User: The target is an AAA domain-containing protein from Trichococcus, possibly just one domain of it: MYILKSQKYASKDNYVEVLGMPSSGKTTLVGNMKKNDPGSIDVNASLPKSKFGRQAIKLLYMAQLFMRSPRAFVRDTKIILSSGQKNTKDLYSVLSNWHLNARLYALKNDADHLYIWDQGLFQAVWSIYFCGSKEFDAIELFENKLLPGKVHFADASDAELVRRSRNRSRRMRLNYLNQGELEKGRYALEKTMHLIEEIGYIEKQEST

The starting minibinder is: DERELIEKTFEELKKFFEKTKNPFFLKMFYKMRRKYDSNNDDDFDKFDDELFRFFLEHALERLRRDEKKR

In silico complex, binder last:
């Protein structure tokens, strides 16, 4: 588990982001956290699942971001524009995901609850690297952001990810039988973990 | 119940845009509302492109005005 120790960044101690490769067992890790803290809130599970619901939420949060922080909106958009996305569909998918998550992290929340992010800010950075082809200023994206106090890493071996891709009854977003997708996913994860360390997160070993 | 969540979201969105008194925001609200009411669940990627272009253009214009005031 990674804990933010930086004096440069503001953090929310009641926010935990879960980071990992698709199908790495993030759902199991979130389930265990909720079992240990039944009052915890799975933020991504509380969002609308339909296209209409997601678009309505995006429109609301884009308007709020534009009104409150137009400089941050433009800065982040320019950084992501430089990431070498394959096509305009991928570009606006990662842009919308970034701005949605940045706004959700900034929202006022009840400090008495643990908030769990299965798809948070660092997972959004992973997606920008995975879908992109160029280096971009990932650390600048975090300027003036409220960060999660903790990051839990969900790990699975390459062999386990490949086995899960062979399971016909399970729908997967990535095909790990494709060596290029597995390699790109690992590259994106390495870049994201390097960013986490650069920001000032320190690995804490669990005592038990 | 996702339909109730969507309707609540539209109500909050409309209230927010009315407070801004910016006709471009209300134009975007009614555009989204019409797609929902007509059950037009086509390619939302084009709508995402339009949405981001709209907000980027207005954010840049606001920043230009703010720089002139300095």
């Amino acid at each position: 588990m990674y804990i933010l120790k930086s004096q440069k960044y503001a953090s929310k101690d009641n926010y935990v982001e879960v980071l990992g490769m698709p199908s790495s067992g993030k759902t199991t890790l979130v389930g265990n956290m909720k079992k240990n803290d039944p009052g915890s809130i799975d933020v991504n599970a509380s969002l609308p699942k339909s296209k209409f619901g997601r678009q309505a939420i995006k429109l609301l949060y884009m308007a709020q971001l534009f009104m409150r922080s137009p400089r941050a909106f433009v800065r982040d958009t320019k950084i992501i524009l430089s990431s070498g996305q394959k096509n305009t569909k991928d570009l606006y998918s990662v842009l919308s995901n970034w701005h949605l998550n940045a706004r959700l992290y900034a929202l006022k929340n009840d400090a008495d609850h643990l908030y769990i992010w299965d798809q948070g800010l660092f997972q959004a950075v992973w997606s920008i690297y995975f879908c992109g082809s160029k280096e971009f200023d990932a650390i600048e994206l975090f300027e003036n952001k409220l960060l999660p106090g903790k990051v839990h890493f969900a790990d699975a071996s390459d062999a386990e990810l490949v086995r899960r891709s062979r399971n016909r009854s399970r729908r997967m977003r990535l095909n790990y039988l494709n060596q290029g997708e597995l390699e790109k996913g690992r590259y994106a994860l390495e870049k994201t973990m390097h960013l986490i360390e650069e920001i000032g997160y320190i690995e804490k070993q669990e005592s038990t | 119940d996702e339909r109730e969540l969507i309707e609540k979201t539209f109500e909050e969105l409309k209230k927010f845009f009315e407070k801004t008194k910016n006709p471009f925001f209300l134009k975007m609200f009614y555009k989204m509302r019409r797609k929902y009411d007509s059950n037009n669940d086509d390619d939302f990627d084009k709508f995402d492109d339009e949405l981001f272009r709209f907000f980027l253009e207005h954010a840049l214009e606001r920043l230009r005005r703010d720089e002139k005031k300095r």

Model: Every verdict on binding rests on a predicted interface score, and the structures too are computed, not measured.

User: With the start as the reference, what does F25L/F55A do in binder helices 2 and 3?

Model: Neither phenylalanine has known contacts, since the start cannot be placed reliably on the target. Predicted binding is reduced, and the placement stays uncertain, so the reference stands.

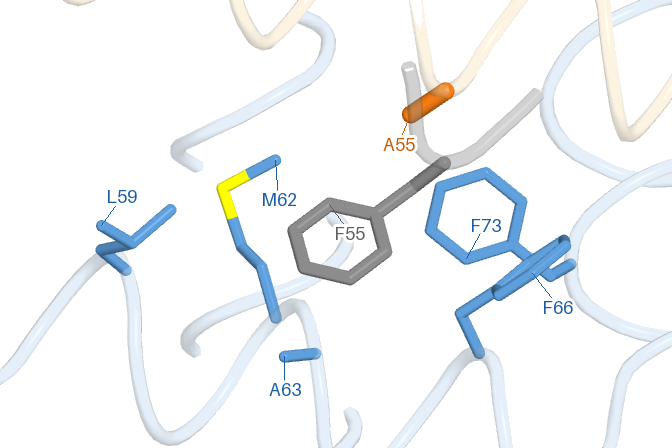
F55A near target Leu59, Met62 and Phe66, with the old side chain gray, the new one orange and target residues blue. Here and below, any dashes link polar atoms that lie close in one sampled model; a bond that most other predictions lack is treated as absent in the text.

User: What about F10P/F44L, in helices 1 and 3, where contacts are also unknown?

Model: It comes out behind in the prediction, again without a clear pose. Proline lacks a backbone NH and may disrupt helix 1.

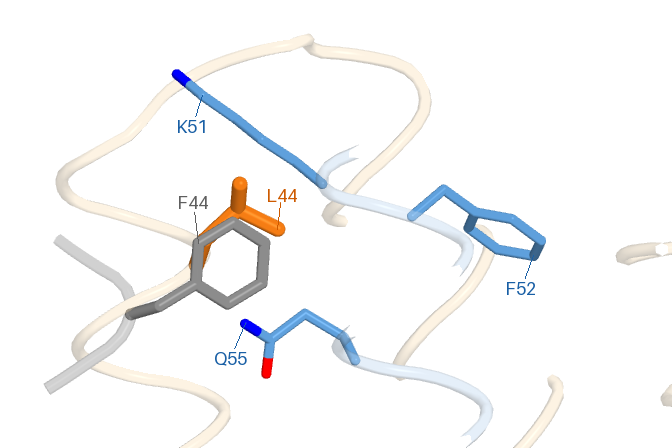
F44L near target Lys51, Phe52 and Gln55.

User: And T9I/F55A, making a helix 1 position more hydrophobic while shrinking Phe55?

Model: This is expected to reduce affinity. No dependable contacts exist before or after to explain why.

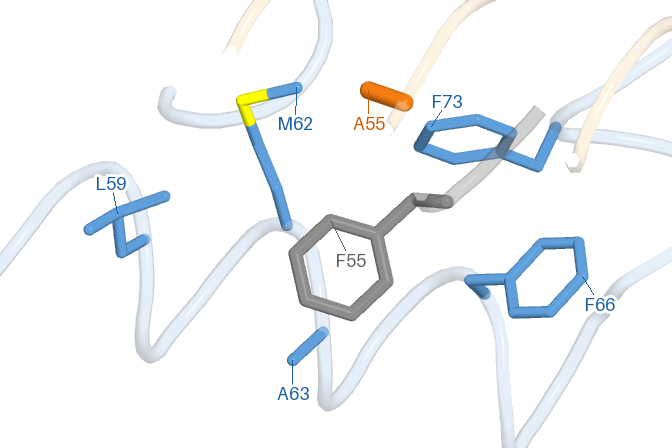
F55A near target Leu59, Met62 and Phe66.

User: How does F17K/F47H fare, with polar side chains replacing rings in helices 1 and 3?

Model: Predicted binding is essentially unchanged and the pose remains unresolved, so the start is still the reference.

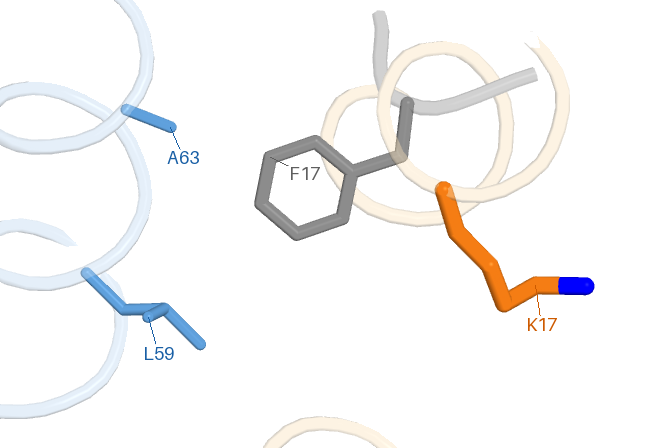
F17K near target Leu59 and Ala63.

User: E12L/F55I removes a charge from helix 1 and a ring from helix 3. What happens?

Model: It is inferior by the score, with no settled pose. Each design replacing binder Phe55 has lost ground, hinting that the ring matters, though each had a second change.

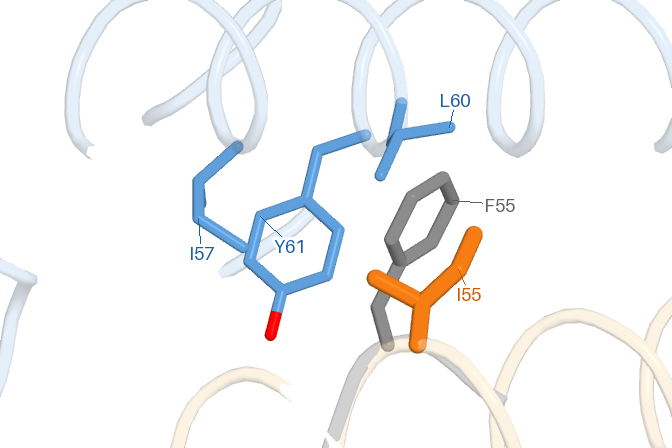
F55I near target Ile57, Leu60 and Tyr61, with the old binder overlaid on the new pose.

User: What of F44D/F52Q, both in helix 3?

Model: Trading these rings for polar groups is predicted to weaken binding. Neither version docks convincingly, leaving the cause open.

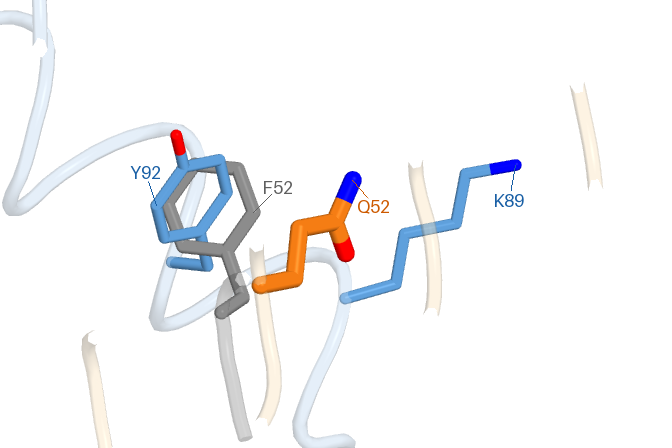
F52Q near target Lys89 and Tyr92, with the old binder overlaid on the new pose.

User: And D45A/L51E, in the same helix?

Model: It falls behind in the prediction. Contacts are still unknown, but a charge replacing leucine could spoil a hydrophobic surface.

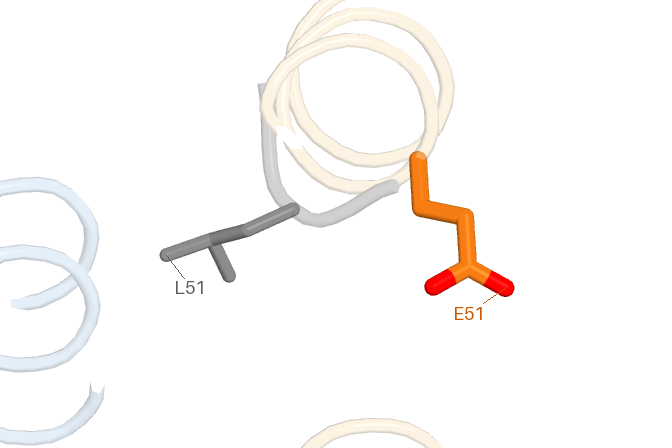
L51E, with the old binder overlaid on the new pose and no target residue close enough to draw.

User: What does F10L/F52R do, in helices 1 and 3?

Model: Neither ring has an established partner. Predicted binding is greatly improved, a clear pose emerges, and this becomes the reference. Binder Leu10 rests against target Phe52, while binder Arg52 lies along target Thr88, Lys89 and Tyr92. Arginine's long chain and polar tip may suit that partly polar patch, but either change could be responsible.

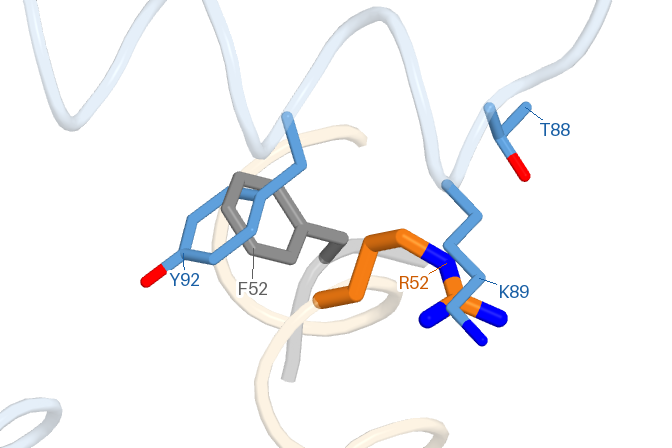
F52R beside target Thr88, Lys89 and Tyr92, with the old binder overlaid on the new pose.

User: How about F16Y/M32L?

Model: Binder Phe16, in helix 1, touches target Leu60, Ala63, Gln64 and Met67; Met32, in helix 2, touches target Phe52, Ala56 and Leu59. The design is far inferior by the score and loses its defined pose. Burying a hydroxyl may be costly, or branched leucine may fit less well than flexible methionine.

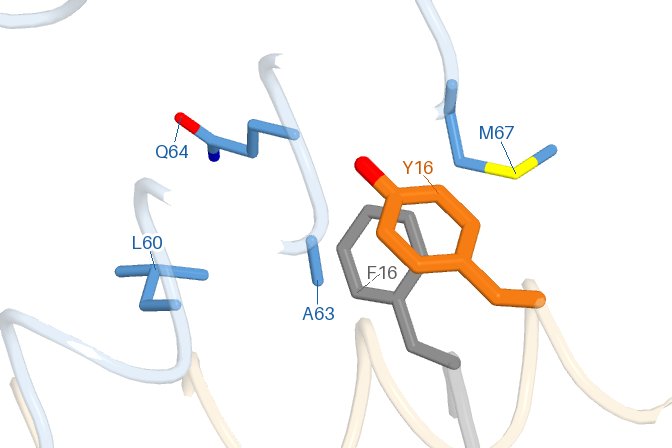
F16Y near target Leu60, Ala63, Gln64 and Met67.

User: And L56F/R62A, in helix 3?

Model: Binder Leu56 meets target Thr88, and Arg62 has no lasting contact. The pair is expected to enhance affinity and is carried forward. Phe56 keeps target Thr88 and also reaches Leu91 and Tyr92, while Ala62 stays off the interface. The larger ring plausibly covers more hydrophobic surface, although its effect is not isolated.

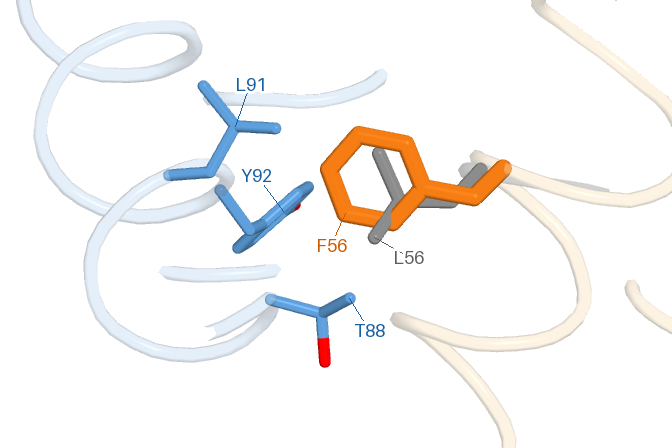
L56F beside target Thr88, Leu91 and Tyr92.

User: What follows from T20M/F44D?

Model: Binder Thr20, in a loop, has no regular partner; Phe44 leans on target Lys51 and Phe52. This design comes out ahead in the prediction and becomes the reference. Met20 stays clear of the target, and Asp44 only grazes target Lys51. Binder Asp48 gains a salt bridge to that lysine and Glu67 gains target Phe66 and Pro70, while Phe16 leaves target Leu60 and Gln64.

An acid may suit the lysine's surroundings. Yet F44D with F52Q lost ground on the start, so any benefit seems to depend on context.

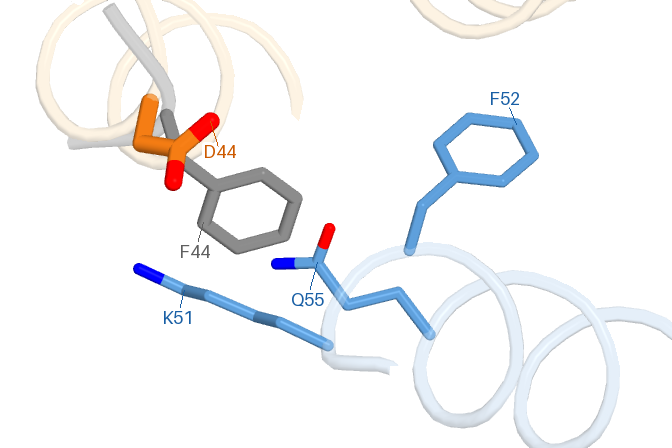
F44D near target Lys51, Phe52 and Gln55.

User: What about L51T/D66E, in helix 3?

Model: Binder Leu51 contacts target Gln55 and Leu59, and Asp66 contacts target Phe66. Predicted binding is sharply reduced. Glu66 keeps its partner, but Thr51 loses target Leu59, and binder Asp48 loses its hydrogen bond to target Gln55. Threonine may be too short and polar here.

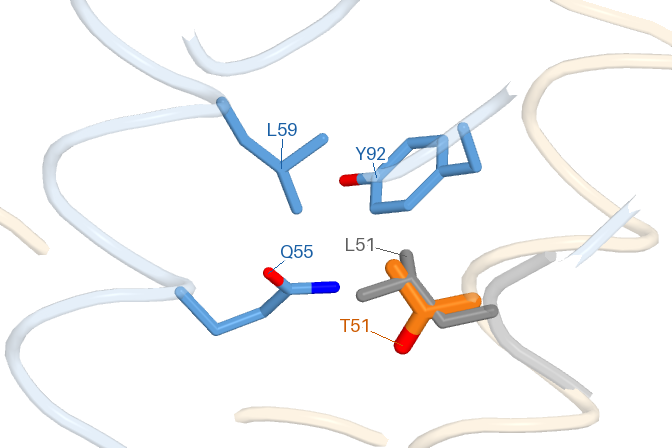
L51T near target Gln55, Leu59 and Tyr92.

User: And the same change in L51T/L63I?

Model: Binder Leu63, further along helix 3, sits against target Phe66 and Phe73. This pairing is predicted to weaken binding greatly. Thr51 now holds only target Leu59, and Ile63 shifts to target Val74, Thr77 and Lys78. In neither design does threonine span both of leucine's partners, and isoleucine's branching may also disturb the fit.

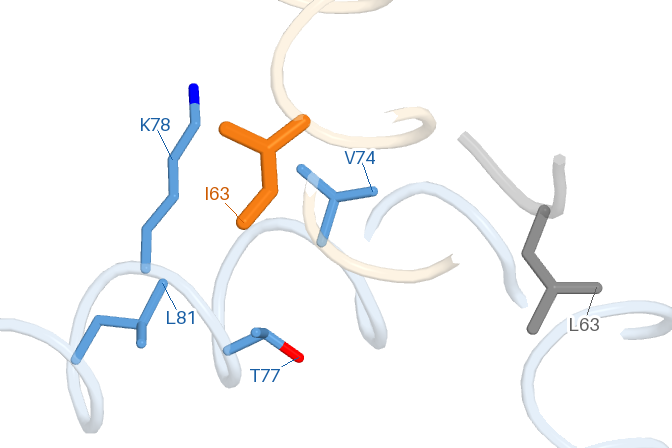
L63I near target Val74, Thr77 and Lys78, with the old binder overlaid on the new pose.

User: How does L13H/E67Q do?

Model: Binder Leu13, in helix 1, nestles among target Ala56, Leu59 and Leu60. Glu67, late in helix 3, meets target Phe66, Pro70, Arg71 and Val74. The design lands far behind in the prediction, with no trustworthy pose. Polar histidine probably suits that hydrophobic patch poorly, and glutamine may forfeit attraction to the arginine.

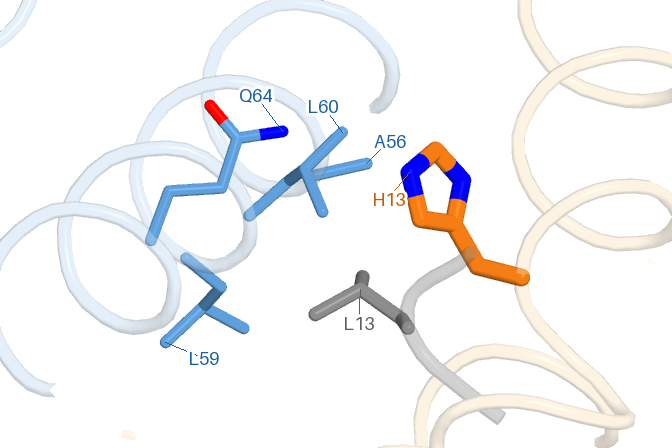
L13H near target Ala56, Leu59 and Leu60, with the variant overlaid on the earlier pose.

User: What about F16I/M32F?

Model: Binder Phe16 now touches target Ala63, Phe66 and Met67, while Met32 still meets target Phe52, Ala56 and Leu59. A large reduction in affinity is expected. Ile16 reaches only target Ala63 and Gln64. Phe32 adds target Gln55, but binder Asp48 loses its hydrogen bond there, and binder Leu13 and Phe47 lose contacts too. Isoleucine may fall short while the new ring crowds its neighbors.

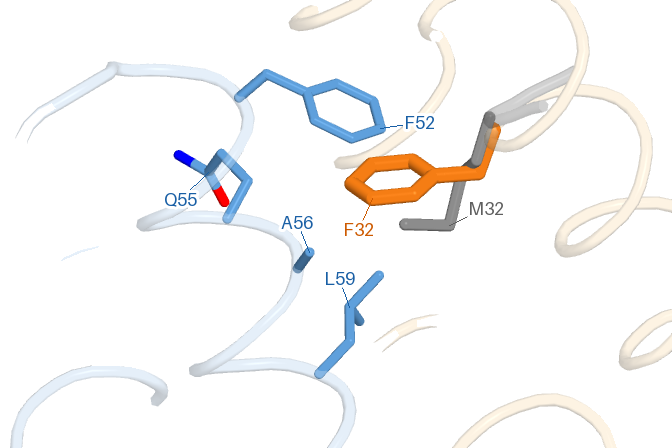
M32F beside target Phe52, Gln55, Ala56 and Leu59.

User: And F55M/L63R?

Model: Binder Phe55 lies against target Met62, Tyr92 and Leu95, and Leu63 against target Phe66 and Phe73. The result is much inferior by the score, and the pose becomes uncertain. Losing the ring may loosen the packing, and a charge may be unwelcome in leucine's hydrophobic site.

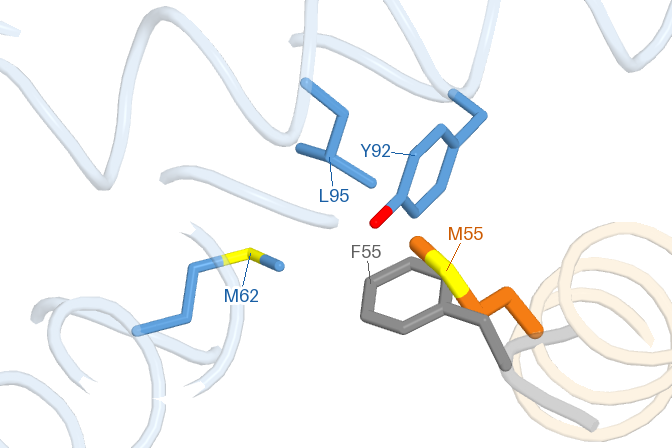
F55M near target Met62, Tyr92 and Leu95, with the variant overlaid on the earlier pose.

User: What does L10F/L13M do in helix 1?

Model: Binder Leu10 touches target Phe52, and Leu13 touches target Ala56, Leu59 and Leu60. Predicted binding is strongly reduced. The restored Phe10 keeps its partner, but Met13 loses target Ala56. Binder Thr9 and Met32 also shed contacts as Phe16 and Phe17 gain some, suggesting that the altered shapes shift the helix.

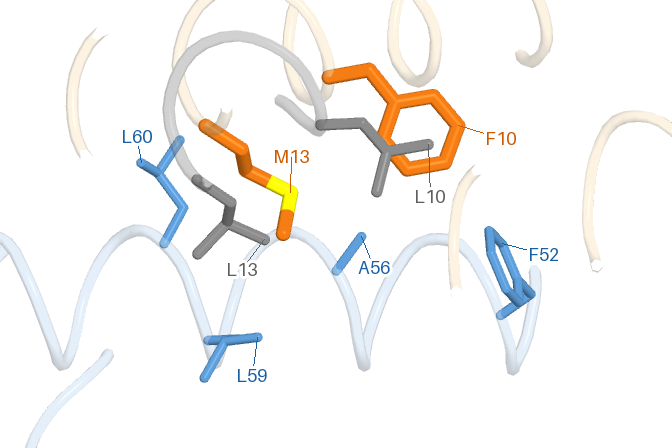
L10F and L13M beside target Phe52, Ala56, Leu59 and Leu60.

User: Which design is best overall, and what does this target want?

Model: The best, far ahead of the start in the prediction, carries F10L/T20M/F44D/F52R/L56F/R62A: DERELIEKTLEELKKFFEKMKNPFFLKMFYKMRRKYDSNNDDDDDKFDDELRRFFFEHALEALRRDEKKR

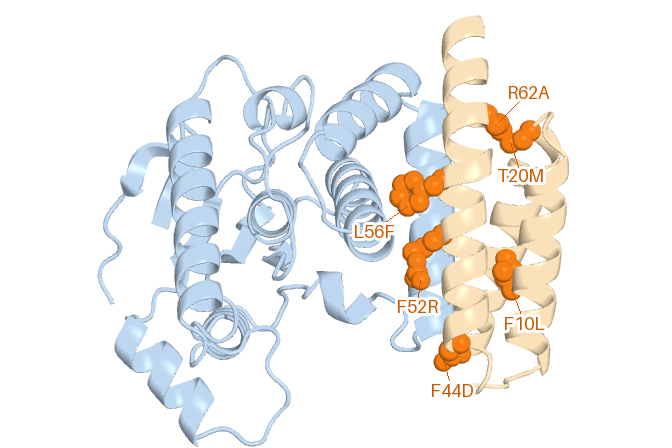
The final complex, with the target pale blue, the binder pale orange and side chains differing from the start as orange spheres.

The predictions favor closely fitted hydrophobic side chains on the target's helices, though all changes came in pairs, so individual preferences are inferred. Binder Leu10, Leu13 and Met32 cover target Phe52, Ala56, Leu59 and Leu60, with binder Leu51 spanning target Gln55 and Leu59. Binder Phe16 and Leu63 flank target Phe66, and the rings of binder Phe55 and Phe56 gather around target Tyr92.

Charged residues appear to suit the edges: binder Asp48 pairs with target Lys51, with Asp44 nearby, binder Arg52 lies along target Lys89 and Tyr92, and binder Glu67 sits by target Arg71.

The predictions argue against polar or charged residues at binder positions 13, 51 and 63, rings at 10 and 32, and giving up phenylalanine at 16 or 55. Even swaps between hydrophobic residues often fare badly, so shape seems to matter as much as hydrophobicity.